Side-chain substitutions at an antibody interface with a DUF2283 protein

The starting design is an antibody Fv that sits against the strands and adjoining loops of a DUF2283 domain-containing protein from Bacillota, mainly through its heavy chain. All structures and binding effects described here come from computation, not measurement.

Target: MKFRYDPDADALYIRFNESSICETEEISQGVLLDIDEEGKLVGLEILNASKKLGKPPLTVEVELSKAATI

Starting design: VH: QVQLVQSGAEVKKPGSSVKVSCKASGYTFTNYAISWVRQAPGQGLEWMGRIIINNGYTNYAQKFQGRVTITADKSTSTAYMELSSLRSEDTAVYYCARTRMHSDYSGKRLYWGQGTTVTVSS VL: QSVLTQPPSASGTPGQRVTISCSGSSSNIGSSDVNWYQQLPGTAPKLLIADNKLRPRGVPDRFSGSKSGTSASLAISGLQSEDEADYYCAAYDSSLGEAVFGGGIKLTVL

The prefixes H: and L: mark the binder's heavy and light chains, target residues have no prefix, and numbering is sequential along each chain. In CDR-H3, H:Arg100 forms salt bridges with Asp34 and Glu45, while H:His102 lies against Ala11, Tyr13 and Glu45. CDR-H1 reaches Glu26 and Leu32, CDR-H2 covers the loop at Asp8 and Ala9, and light-chain aspartates pair with Arg4 and Arg15. Each step modifies the parent, the best design so far.

The first step, H:R100M, gives a poorer predicted binder. Methionine still touches Glu45 but forms neither salt bridge, suggesting that this acidic patch needs charge as well as length.

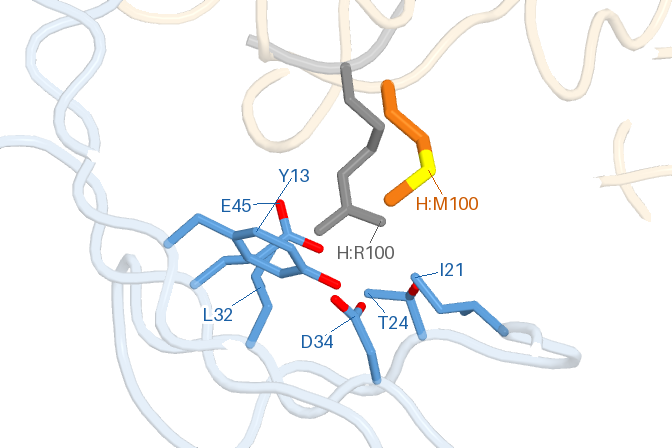
H:R100M near Asp34 and Glu45, with the old side chain gray, the new one orange and target residues blue. These views use one predicted model apiece and draw its polar contacts as dashes; the text goes by what most predictions agree on, which may be fewer bonds.

Next door, H:M101P yields a better predicted binder, which becomes the parent. Proline keeps methionine's contact with Leu47 and gives up Ala9. The pose shifts, exchanging salt bridges to Arg4 and Asp6 for CDR-H1 hydrogen bonds to Glu26, Gln29 and Gly30. A stiffer CDR-H3 may favor this seating.

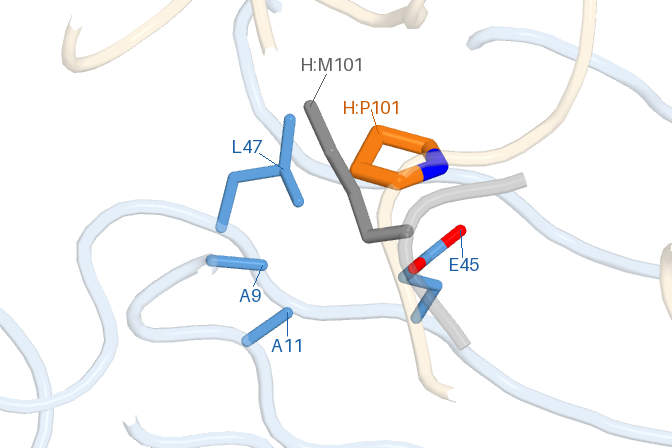
H:M101P with Ala9, Glu45 and Leu47.

With H:N31I in CDR-H1, the design is a far poorer predicted binder. Isoleucine rests against Glu26 and Leu32 but cannot reproduce asparagine's hydrogen bonds to Glu26 and the Gly30 backbone. The neighboring bond to Gln29 also disappears, so this edge seems to require polar partners.

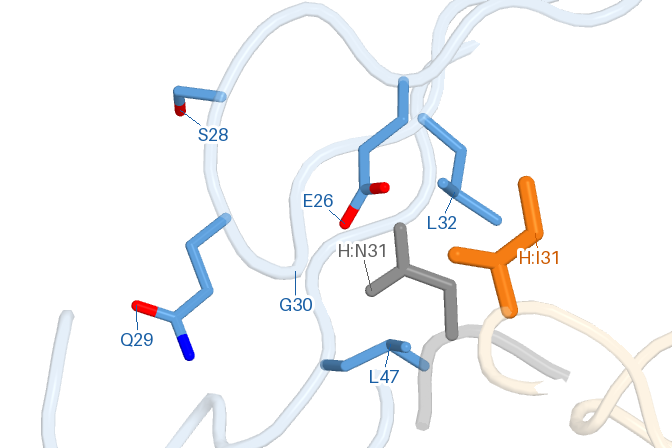
H:N31I with Glu26, Gly30 and Leu32.

H:S103K in CDR-H3 makes a better predicted binder and is carried forward. Lysine retains the backbone hydrogen bond to Asp6 and replaces serine's side-chain bond with packing. No salt bridge appears, and the benefit may be indirect, since H:His102 now engages Arg4 and H:Tyr32 meets Glu26.

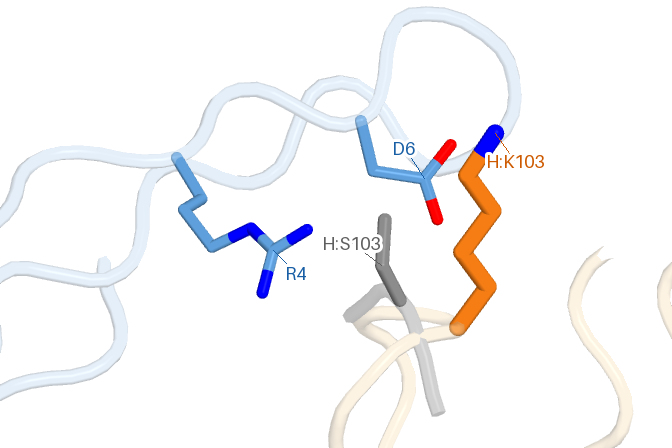
H:S103K with Arg4 and Asp6.

Further along that loop, H:R109N produces a much poorer predicted binder. Arginine's hydrogen bond to the Cys22 backbone is lost, and asparagine finds no lasting partner. Contacts with Ala9 and Tyr13 vanish elsewhere, so the cause need not be local.

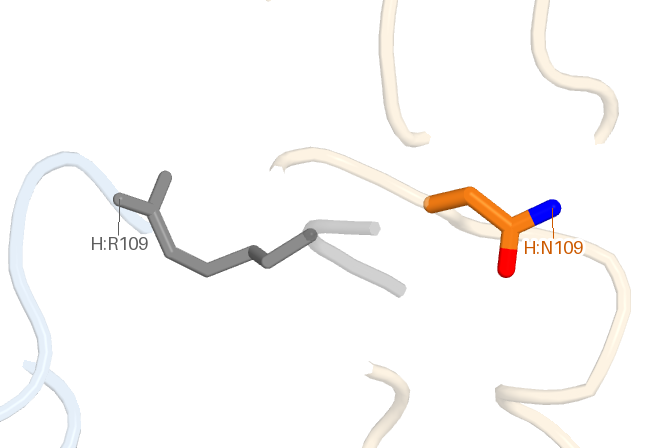
H:R109N, with the old binder overlaid on the new pose and no target residue near enough to draw.

The H:R100P variant is also a far poorer predicted binder. Proline surrenders both salt bridges, a hydrogen bond to Thr24 and packing against Leu32. The binder moves and several CDR-H1 hydrogen bonds break, consistent with arginine anchoring the pose.

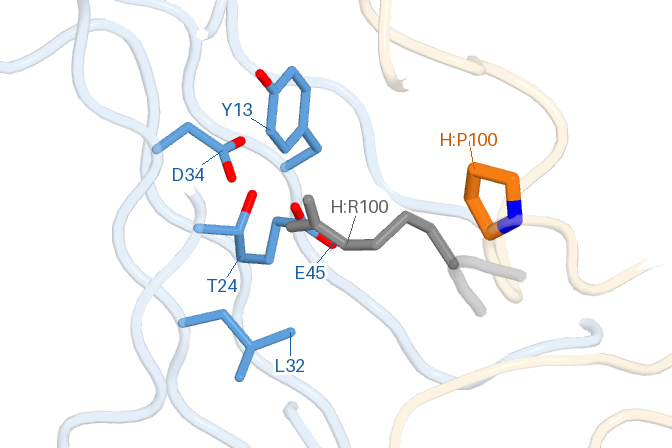
H:R100P with Thr24, Leu32, Asp34 and Glu45.

Combining H:Y57K in CDR-H2 with H:R109F gives a poorer predicted binder. Lysine stays against Asp8 without tyrosine's hydrogen bond, and phenylalanine loses the bond to Cys22. This step alone cannot apportion the cost.

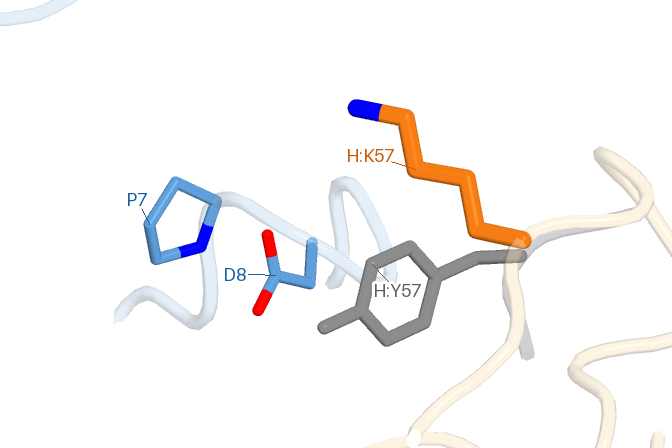
H:Y57K with Pro7 and Asp8.

H:K103S together with H:K108A leaves a much poorer predicted binder. The restored serine only grazes Asp6, alanine loses a marginal contact with Ile21, and hydrogen bonds to Arg4 and Glu26 break elsewhere. The drop exceeds the earlier gain from H:Lys103, hinting that H:Lys108 matters more than its slight contact suggests.

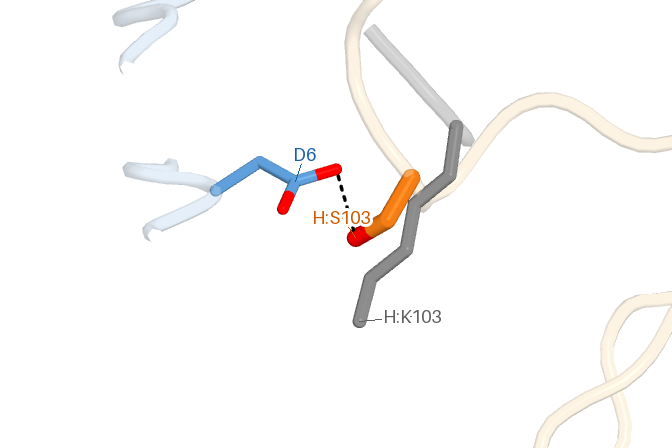
H:K103S beside Asp6.

In CDR-L2, L:L54Q gives a comparable predicted binder, and the parent stays. Leucine touches Ser20 and Cys22, whereas glutamine reaches only Ser20, so packing against Cys22 appears dispensable.

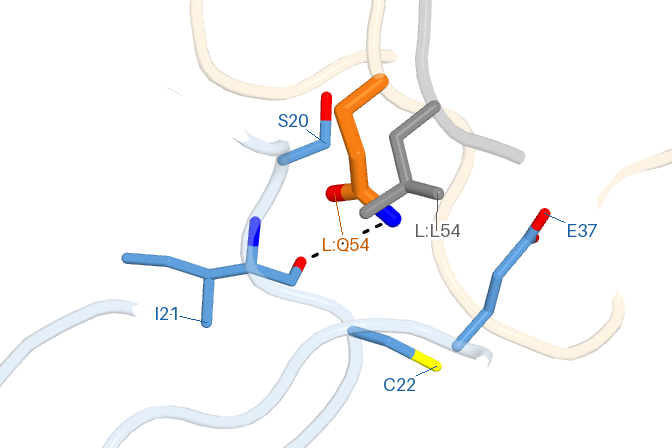
L:L54Q with Ser20, Ile21 and Cys22.

The pair H:Y57K and H:H102V makes a poorer predicted binder. Lysine now forms a salt bridge with Asp8, but valine retains only packing against Asp6 and Glu45. Histidine also reaches Ala11, Leu12 and Tyr13 and bonds to the Arg4 backbone, a fit that a short, branched side chain probably cannot match. Either substitution may contribute.

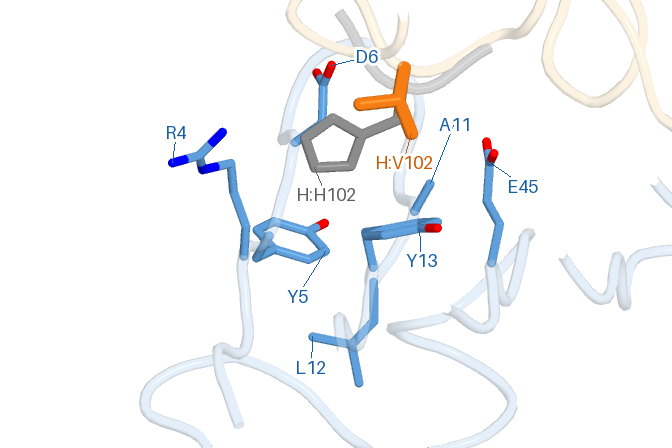
H:H102V with Arg4, Asp6, Tyr13 and Glu45.

After H:T28Q in CDR-H1, the design is neither a better nor a poorer predicted binder, and threonine is kept. The backbone hydrogen bond to Glu26 survives, while the side-chain bond and the bond from H:Thr30 to Gln29 go at little apparent cost.

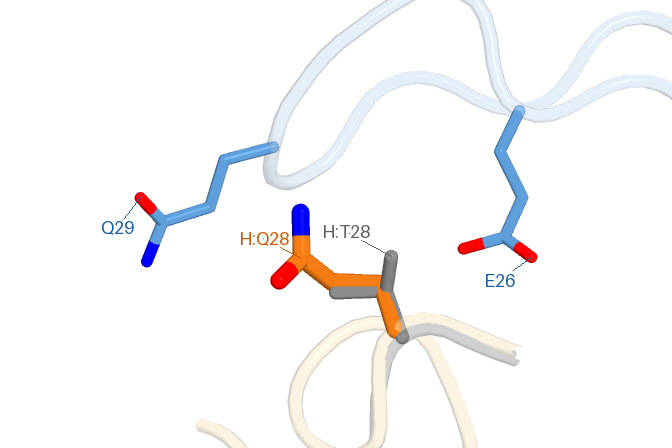
H:T28Q with Glu26 and Gln29.

Introducing H:R100D and H:D104Y results in a far poorer predicted binder. Aspartate puts a negative charge beside Glu45, tyrosine reduces a salt bridge with Arg4 to packing, and the pose shifts. Repulsion in the acidic patch is a plausible cause, although the two effects are not separated.

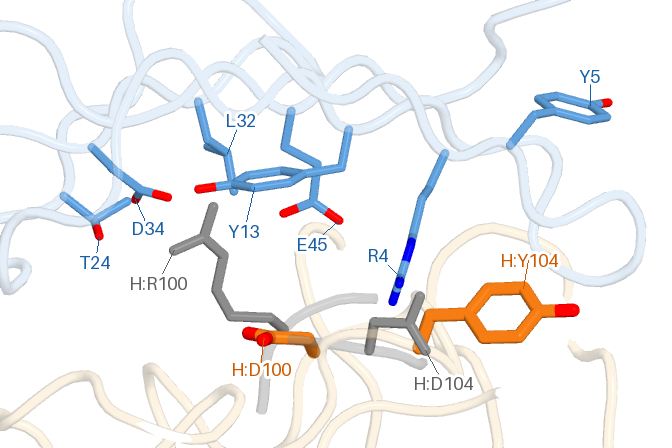
H:R100D and H:D104Y with Arg4, Asp34 and Glu45.

A design carrying H:I52Y and H:H102G is a poorer predicted binder. In CDR-H2, tyrosine extends isoleucine's contact with Ala9 to Asp8. Glycine keeps only its backbone bond to Glu45, and the missing histidine ring may outweigh any added packing.

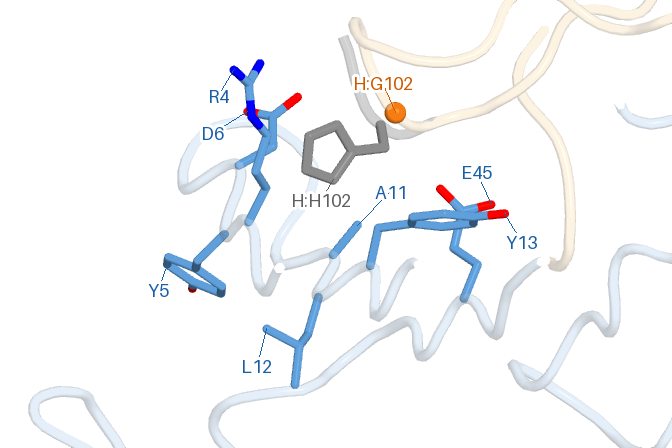
H:H102G with Arg4, Ala11, Tyr13 and Glu45.

On its own, H:R109F gives a roughly equivalent predicted binder and is not retained. Like asparagine, phenylalanine makes no stable target contact, so losing the Cys22 bond does not explain their different outcomes. The result also points to H:Y57K as the likely liability in their earlier pairing.

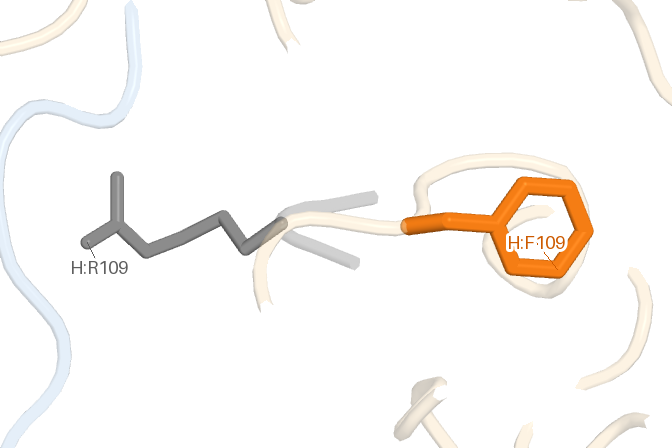
H:R109F, with the old binder overlaid on the new pose and no target residue within drawing range.

When H:H102R accompanies H:R109F, the result is a poorer predicted binder. The new arginine pairs with Glu45 but approaches the positive Arg4 and loses histidine's contacts with Asp6, Ala11 and Leu12. Because phenylalanine alone is tolerated, replacing histidine is the probable cause.

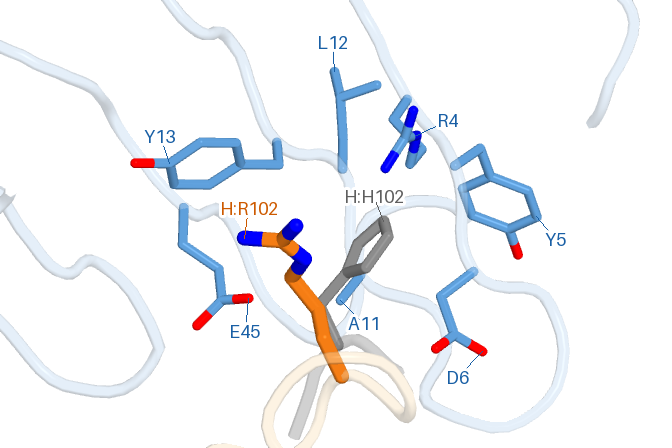
H:H102R with Arg4, Tyr13 and Glu45.

H:S106P and L:L54V together yield a better predicted binder, the new parent. Where serine has no steady partner, proline lies against Tyr13 and Ile21, while the smaller valine merely brushes Ser20 through Cys22. H:His102 gains hydrogen bonds to the Asp6 and Ala11 backbones. Added nonpolar packing and a firmer CDR-H3 could explain the gain, but neither substitution is tested alone.

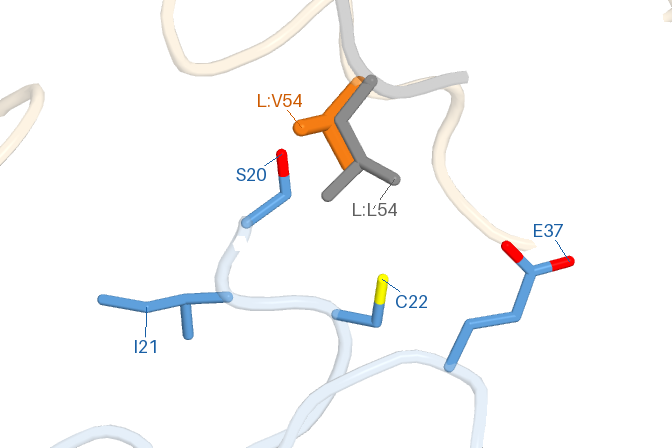
L:L54V with Ser20, Ile21 and Cys22.

Pairing H:H102Y with H:R109I gives a poorer predicted binder. Tyrosine preserves much of histidine's packing but not its bonds to the target backbone, perhaps because the larger ring lacks suitably placed polar atoms. Isoleucine also loses arginine's hydrogen bond, made in this parent to the Ile21 backbone, so the cost may be shared.

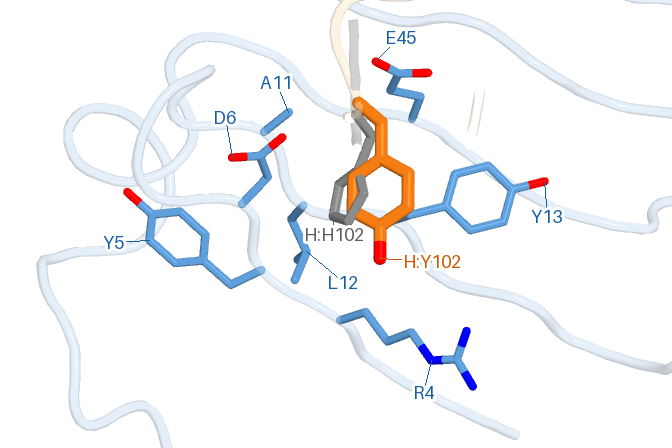
H:H102Y with Arg4, Asp6, Ala11 and Tyr13.

The best design overall carries H:M101P, H:S103K, H:S106P and L:L54V. It is a far better predicted binder than the start, with a confidently modelled interface.

Final design: VH: QVQLVQSGAEVKKPGSSVKVSCKASGYTFTNYAISWVRQAPGQGLEWMGRIIINNGYTNYAQKFQGRVTITADKSTSTAYMELSSLRSEDTAVYYCARTRPHKDYPGKRLYWGQGTTVTVSS VL: QSVLTQPPSASGTPGQRVTISCSGSSSNIGSSDVNWYQQLPGTAPKLLIADNKVRPRGVPDRFSGSKSGTSASLAISGLQSEDEADYYCAAYDSSLGEAVFGGGIKLTVL

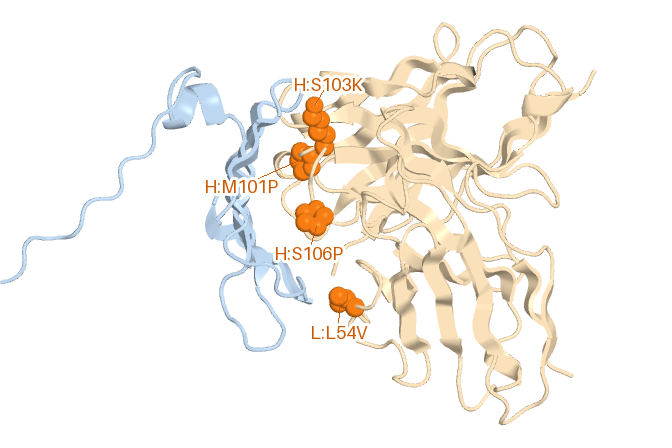
The final complex, with the target pale blue, the binder pale orange and side chains that differ from the start as orange spheres.

Against this target, the predictions favor an interface centered on CDR-H3. H:Arg100 supplies positive charge to Asp34 and Glu45, and H:His102 offers a compact polar ring that packs near Tyr13 while bonding to the target backbone. Hydrogen-bonding side chains are preferred on the flanks, with H:Asn31 at Glu26 and Gly30, and probably H:Tyr57 at Asp8. The predictions also favor H:Pro101 against Leu47, H:Lys103 along Asp6, and the combination of H:Pro106 with L:Val54.

Some variation is tolerated at H:28 and L:54, while H:109 accepts phenylalanine but not asparagine. The changes to avoid, on these predictions, are removing or reversing the charge at H:100, placing a hydrophobic side chain at H:31, and replacing H:His102, since every combination that does so is a poorer predicted binder.